Editing a minibinder against a ThiS family protein

The target is a ThiS family protein from unclassified Deltaproteobacteria, possibly a single domain of it. Its binding site is a largely hydrophobic stretch of strands and loops, with several arginines and accessible backbone groups.

Target sequence: MAEVNIQGIFGNRFLREKFILNLKEGVSIKEVFSKIDSHLKIKFFKKNLKGLSGGIVILVNGQPVRSPSESDISIKDDDQISILRVIAGG

The starting binder, a helical design of 93 residues: DLYSEETIRGLVDVLRDFVRQYGAERFREIFRFIAREDAGEKLERAFRQLRREAVRELRFDPNLSPEERRLLEQIIEILADVLYEMRERRRRQ

This is the structural model for those sequences.
């Protein structure tokens, strides 16, 4: 099962969430973003696809990914995804 | 200040966890990139507030372990470097 760790400021809230996603097959980071929104019952990650350019740090197994739209990365069972954001409006 | 006292303390904790897990050089690379992509005043304010809180904790928290002190020192140094680069870039514009 893929582990997701979310820390920082998302939609004017400070979040520190760690949870598990059950992934049958490899999925894109964009799909993972949709699943995160569903899990947290929010509408943030679907709207924020610029990744680092939008101030969202994405690490897959410790390796940085520039944006969710980069298609070379498939998230599999046992992957670890860490997402960090320290920028938010006041 | 951009963030409440509780929020900024939480964010410093997040940064310590990040540096502990991924290392100071990864933190530097990523935060330099973010600062280059977004040279806005909100980002600079956020980084200043983070650095200020990290300094406060380093100076006044009596319960820091040696590891925690090292992590805060790294965060302070890197944020100072990134802030300097942001200010120099803005001055040229």
């Amino acid at each position: 099962m893929a582990e997701v760790n979310i820390q920082g400021i998302f939609g004017n809230r400070f979040l520190r969430e760690k949870f598990i996603l059950n992934l049958k097959e490899g999925v894109s980071i964009k799909e993972v973003f949709s699943k995160i929104d569903s899990h947290l019952k929010i509408k943030f990650f679907k709207k924020n696809l610029k990744g680092l350019s939008g101030g969202i740090v994405i690490l897959v197994n410790g390796q940085p990914v520039r944006s969710p739209s980069e298609s070379d990365i498939s998230i599999k069972d046992d992957d670890q995804i860490s997402i960090l954001r320290v920028i938010a409006g006041g | 200040d951009l963030y409440s006292e509780e929020t900024i303390r939480g964010l410093v904790d997040v940064l310590r966890d990040f540096v502990r897990q991924y290392g100071a050089e990864r933190f530097r690379e990523i935060f330099r990139f973010i600062a280059r992509e977004d040279a806005g005043e909100k980002l600079e304010r956020a980084f200043r507030q983070l650095r200020r809180e990290a300094v406060r904790e380093l100076r006044f928290d009596p319960n820091l372990s040696p590891e925690e002190r090292r992590l805060l020192e790294q965060i302070i140094e890197i944020l100072a470097d990134v802030l300097y680069e942001m200010r120099e870039r803005r001055r040229r514009q």

All structures and changes in binding described here come from computation, not measurement.

At the start, binder helix 1 covers target I9, F14, R16, L59 and L84, helix 2 lies over target L52, V57 and R66, and helix 3 reaches target I87. Each mutant is made from the best design so far, called the reference, and compared with it. Residues belong to the binder unless marked as the target's.

L11F/Y22I is predicted to weaken affinity greatly. In the reference, L11 on helix 1 nestles among target I9, F14 and V86, while Y22 rests on target L59 and G62. The mutant cannot be placed reliably. Phenylalanine may crowd the first spot, or isoleucine may fall short of the second.

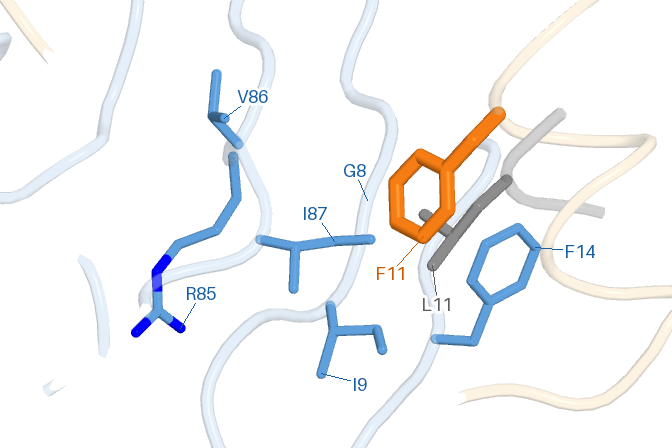
L11F is shown with the old side chain gray, the new one orange, and target residues, including I9, F14 and V86, blue. These views use one predicted model apiece and draw its polar contacts as dashes; the description keeps to bonds found in a majority of the models.

Mutant L11E/F47N behaves in the prediction as a severely compromised binder. No dependable pose emerges. Burying a carboxylate in the hydrophobic surroundings of L11 is probably costly, although F47 on helix 3, which grazes target V86, also turns polar.

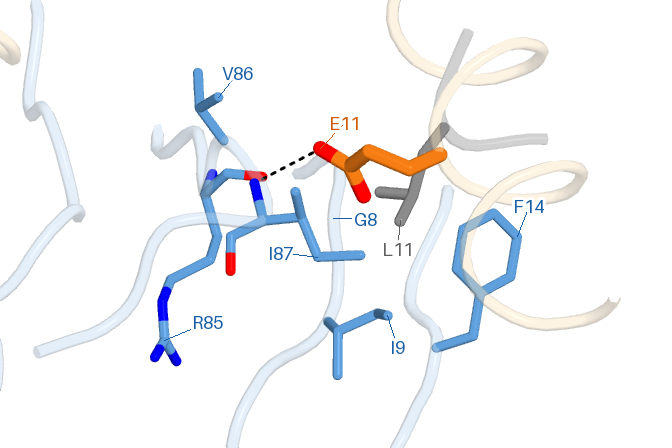
L11E is shown with target I9, F14 and V86.

Predicted binding after Y3I/D17L is far worse than that of the reference. Y3, in the opening loop, lies against target I9 and hydrogen bonds to the backbone of target V86 and A88. D17 on helix 1 forms a salt bridge with target R16. The mutant's pose is uncertain, but neither aliphatic side chain could supply those polar interactions.

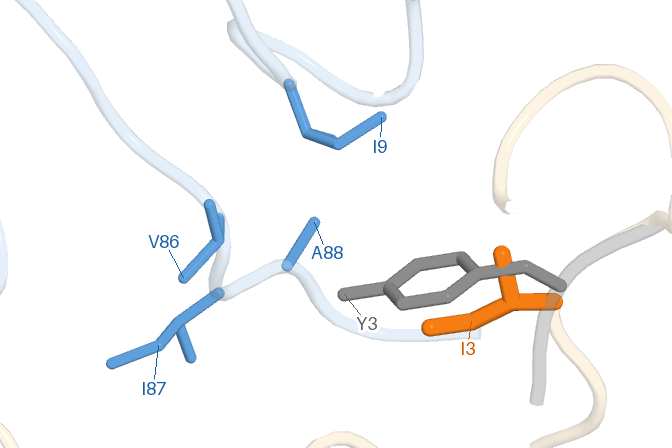
Y3I is laid onto the reference pose beside target I9, V86 and A88.

D13E/F31E sharply lowers computed affinity. D13 on helix 1 only brushes target R16, whereas F31 on helix 2 presses against target V86. With no trustworthy pose to inspect, trading a hydrophobic ring for a charge seems a likelier cause than lengthening an acid.

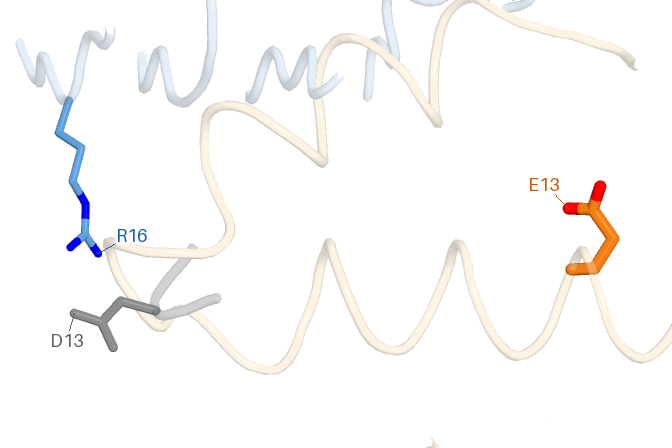
D13E is laid onto the reference pose beside target R16.

Mutant Y3L/F31L is modelled as a much poorer binder, and its placement is unresolved. Both positions stay hydrophobic, which suggests that greasiness alone cannot replace the tyrosine's hydrogen bonding or the shape of one or both rings.

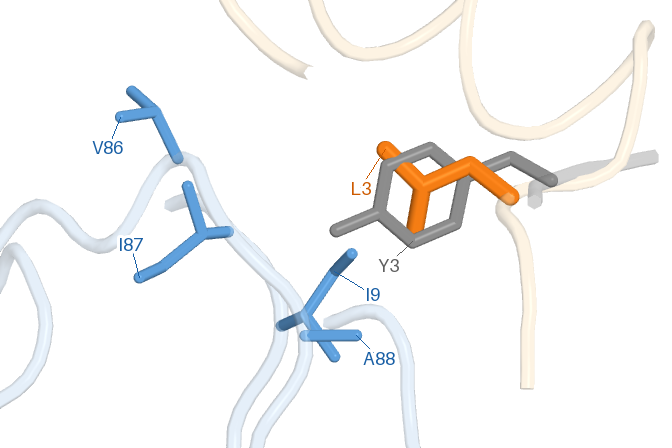
Y3L is shown with target I9, V86 and A88.

Binding after L15W/F18M/I30M/F47M is expected to be far worse. In the reference, F18 covers target L59 and L84, I30 meets target V57, and L15 and F47 skim target V86. A bulky tryptophan and flexible methionines could disturb both the interface and the binder's core, but there is no reliable pose, and the edits cannot be separated.

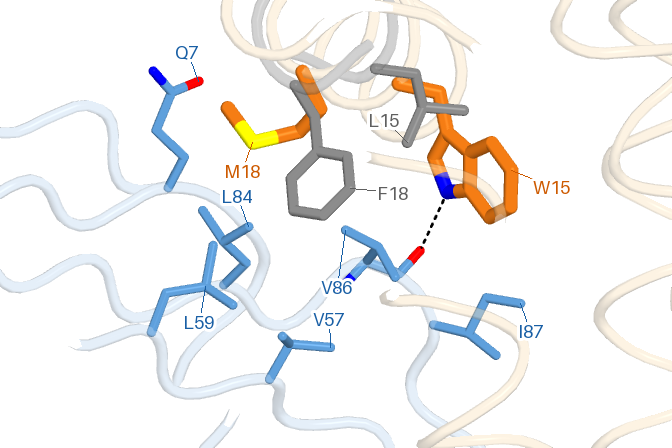
F18M and L15W are shown with target V57, L59, L84 and V86.

T7S/F33A weakens predicted affinity. Serine keeps the threonine's glancing contact with target I9 and F14. On helix 2, F33 lies against target L52 and R66, whereas alanine scarcely reaches the leucine. V14 also loses its contact with target R16. The missing aromatic surface is a plausible cause.

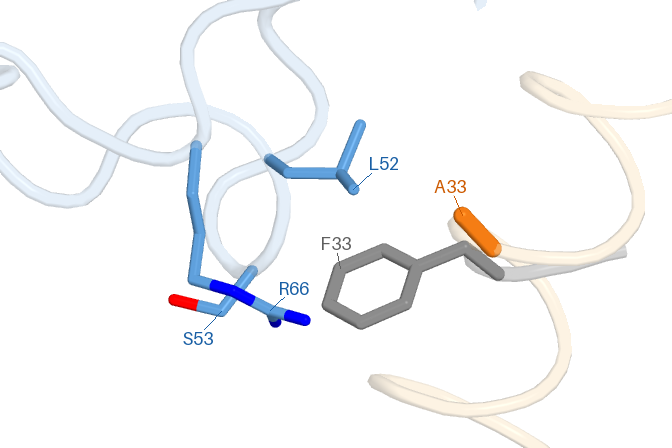
F33A is shown with target L52, S53 and R66.

Mutant L11F/K42E comes out of the computation as a badly compromised binder with no credible pose. Phenylalanine may again fit poorly at position 11. However, the charge also reverses at K42 on helix 3, which lightly touches the target's terminal A88, G89 and G90.

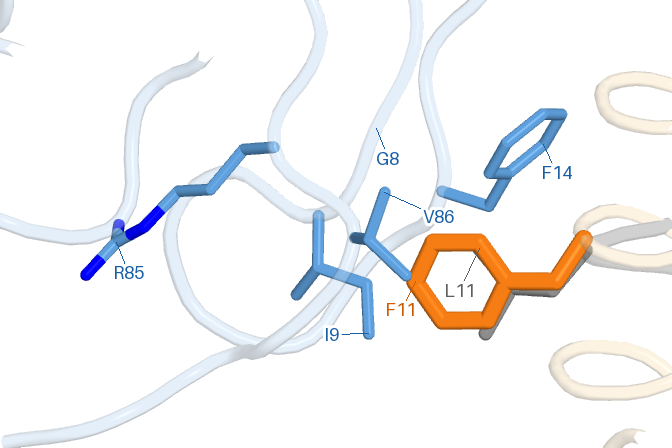
L11F is shown among target G8, I9, F14, R85 and V86.

Modelled binding after E37V/E67R is worse than that of the reference. Valine on helix 2 still touches target S53 but gives up the glutamate's hydrogen bond to it, which may explain the decline. Position 67 on helix 4 has no lasting target contact in either form.

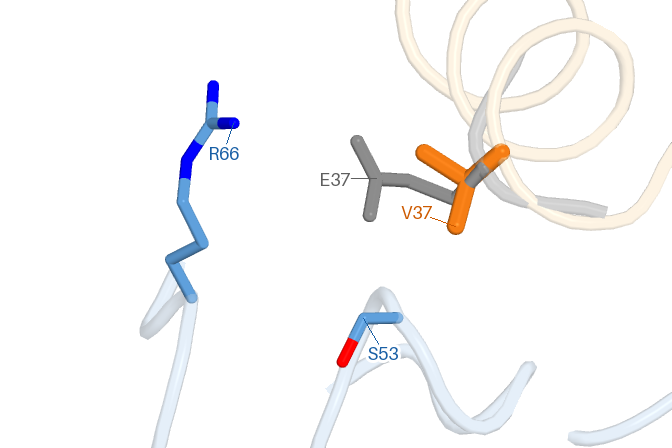
E37V is shown with target S53 and R66.

K42R/Q49E improves predicted affinity. Where lysine only skims the target's tail, R42 hydrogen bonds to the backbone of target A88, a role suited to its broad guanidinium group. Position 49 stays out of the interface. Elsewhere, T7, I30 and F33 gain packing against target I9, L59 and V57 respectively, while Y22, R26 and F31 lose it against target G62, P64 and V86. The new hydrogen bond may contribute, though neither edit is tested alone. Both carry forward into the new reference.

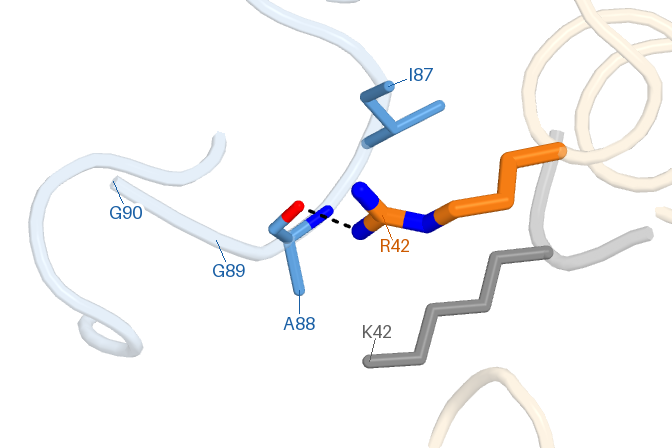
K42R is shown with target I87, A88, G89 and G90.

Mutant Y3L/R26Q is predicted to be a weaker binder than this reference. Leucine loses both the tyrosine's contact with target I9 and its hydrogen bond to the target V86 backbone. Position 26 on helix 2 stays in marginal contact around target G62, and packing elsewhere shifts both ways. The loss at position 3 looks the more likely cause.

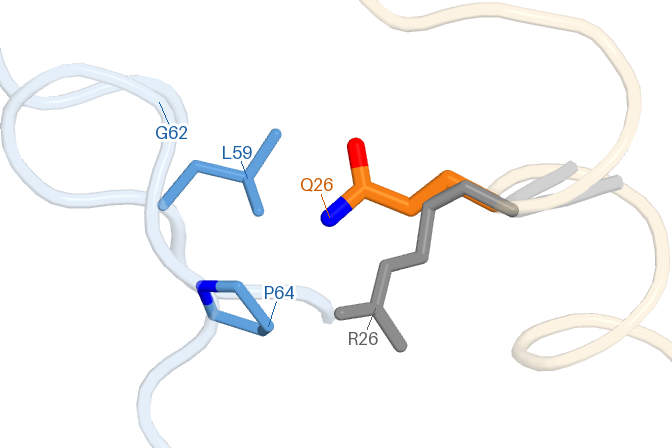
R26Q is shown near target L59, G62 and P64, with the reference laid onto the new pose.

Computed binding after D13E/V14A is worse than that of the reference. The longer E13 gains a salt bridge to target R16. However, V14 touches target Q7, F14 and R16, and alanine retains only the glutamine contact. F33 and I34 also lose some packing. In this setting, the added salt bridge apparently does not cover the losses.

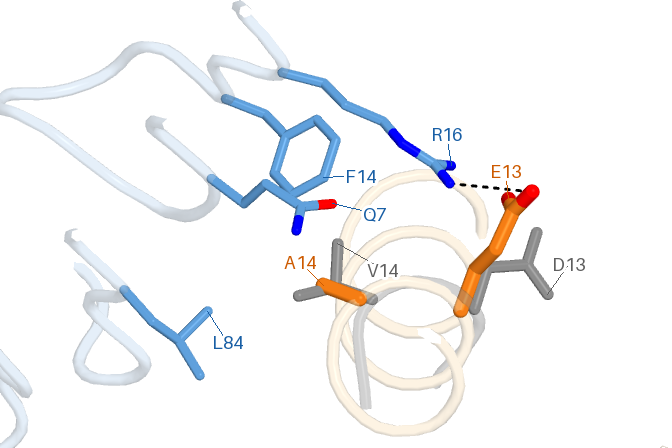
V14A and D13E are shown with target Q7, F14, R16 and L84.

D13S/L50K greatly weakens predicted affinity and leaves the pose in doubt. Serine removes an acid near target R16, while lysine puts a charge on helix 3 where L50 grazes target V86. Both could be unfavorable, one electrostatically and the other by disrupting hydrophobic packing.

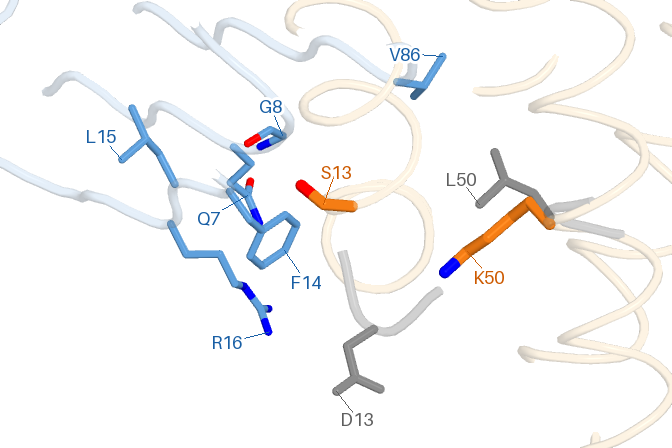
D13S and L50K are laid onto the reference pose near target F14, R16 and V86.

Mutant Y3A/F47M is modelled as a far weaker binder. Alanine hardly reaches target I9 and loses the hydrogen bond to target V86, and methionine gives up the contact F47 makes with that valine. R42 also sits near the like-charged target R85. Loosening around target V86 may outweigh the packing that R42 and L43 gain against target I87.

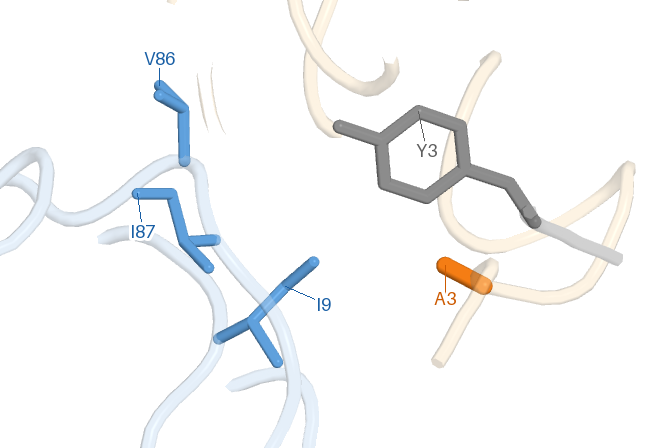
Y3A is shown with target I9, V86 and I87.

Predicted binding after R26Q/I34M is better than that of the reference. Q26 turns a marginal contact into a hydrogen bond with the backbone of target G62. M34 keeps the isoleucine's contacts with target G55 and V57 and extends to target I56. Together they seem to seat helix 2 better, even though R42 approaches target R85. This mutant becomes the reference.

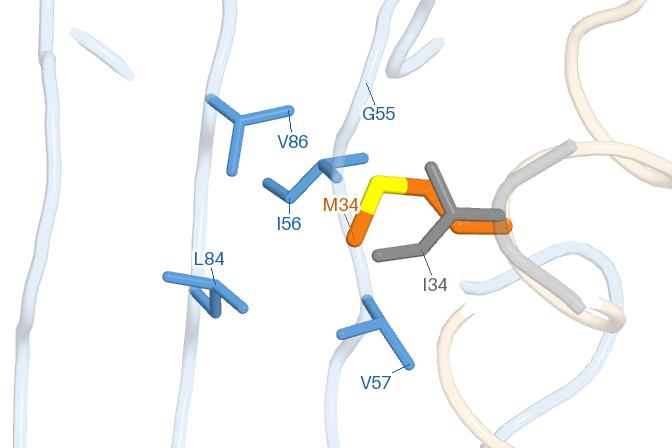
I34M is shown with target G55, I56 and V57.

D1S/T7Q/E29R/L71I raises computed affinity. The binder's Q7 rests against target I9 as threonine does, and the other edited positions make no persistent target contact. R42 no longer sits close to target R85, which may ease repulsion, but the contacts do not clearly explain the gain. All four edits join the reference.

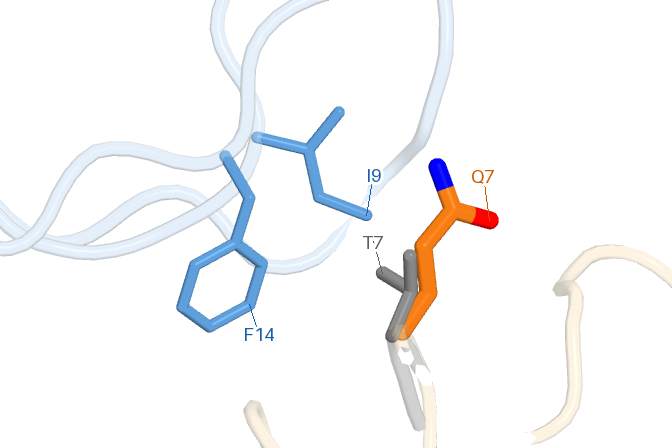
T7Q is shown with target I9 and F14.

Mutant D13E/V14A/Y22F/F31M behaves in the prediction as roughly equivalent to the reference, which is retained. Again E13 pairs with target R16, and A14 touches only target Q7. F22 preserves the contact with target L59, while M31 loosens that with target L84. F18 gains packing against target S82, and M34 against target I56 and L84, perhaps offsetting the cost seen earlier with D13E/V14A.

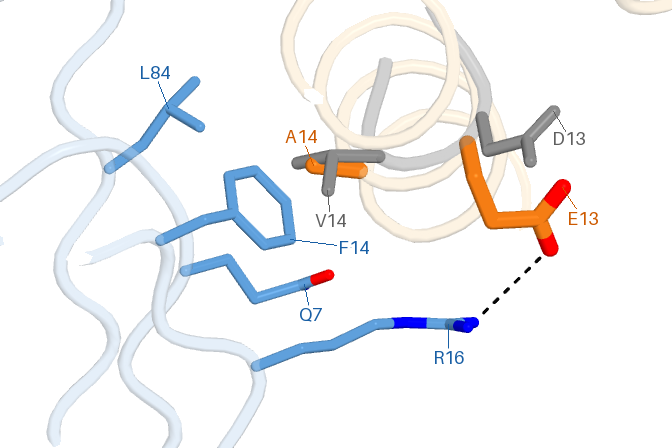
V14A and D13E are shown beside target Q7, F14, R16 and L84.

The best design overall carries D1S/T7Q/R26Q/E29R/I34M/K42R/Q49E/L71I. It is predicted to bind far better than the start, with a confidently modelled interface.

Final sequence: SLYSEEQIRGLVDVLRDFVRQYGAEQFRRIFRFMAREDAGERLERAFRELRREAVRELRFDPNLSPEERRILEQIIEILADVLYEMRERRRRQ

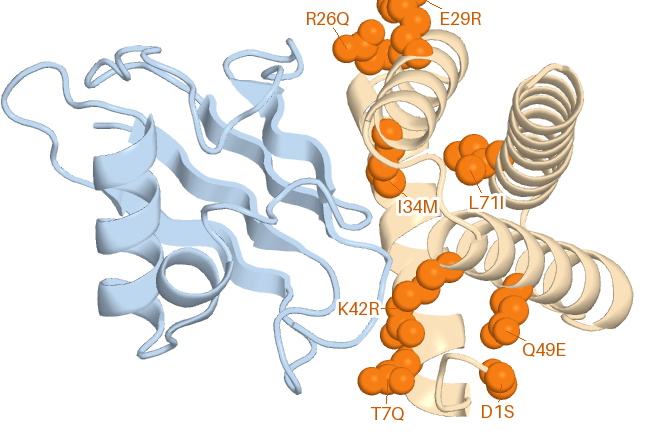
The final complex shows the target in pale blue, the binder in pale orange, and side chains that differ from the start as orange spheres.

Against this target, the predictions favor a well-fitted hydrophobic face. On helix 1, that means leucine at 11 against target I9, F14 and V86, valine at 14, and aromatic rings at 18 and 22 over target L59. On helix 2, I30, F33 and a flexible M34 cover target V57, with F31 against target L84. On helix 3, L43 and L50 meet target I87 and V86.

Around that face, they favor polar groups that reach the target's backbone: tyrosine at 3 for target V86, glutamine at 26 for target G62, aspartate at 38 for target G55 and arginine at 42 for target A88. An acid at 17 complements target R16. Because edits always come in groups, these preferences remain inferences. With that caution, the predictions argue against charges at 11, 31 or 50, a larger ring at 11, aliphatic replacements for Y3, and removing the rings at 33 or 47.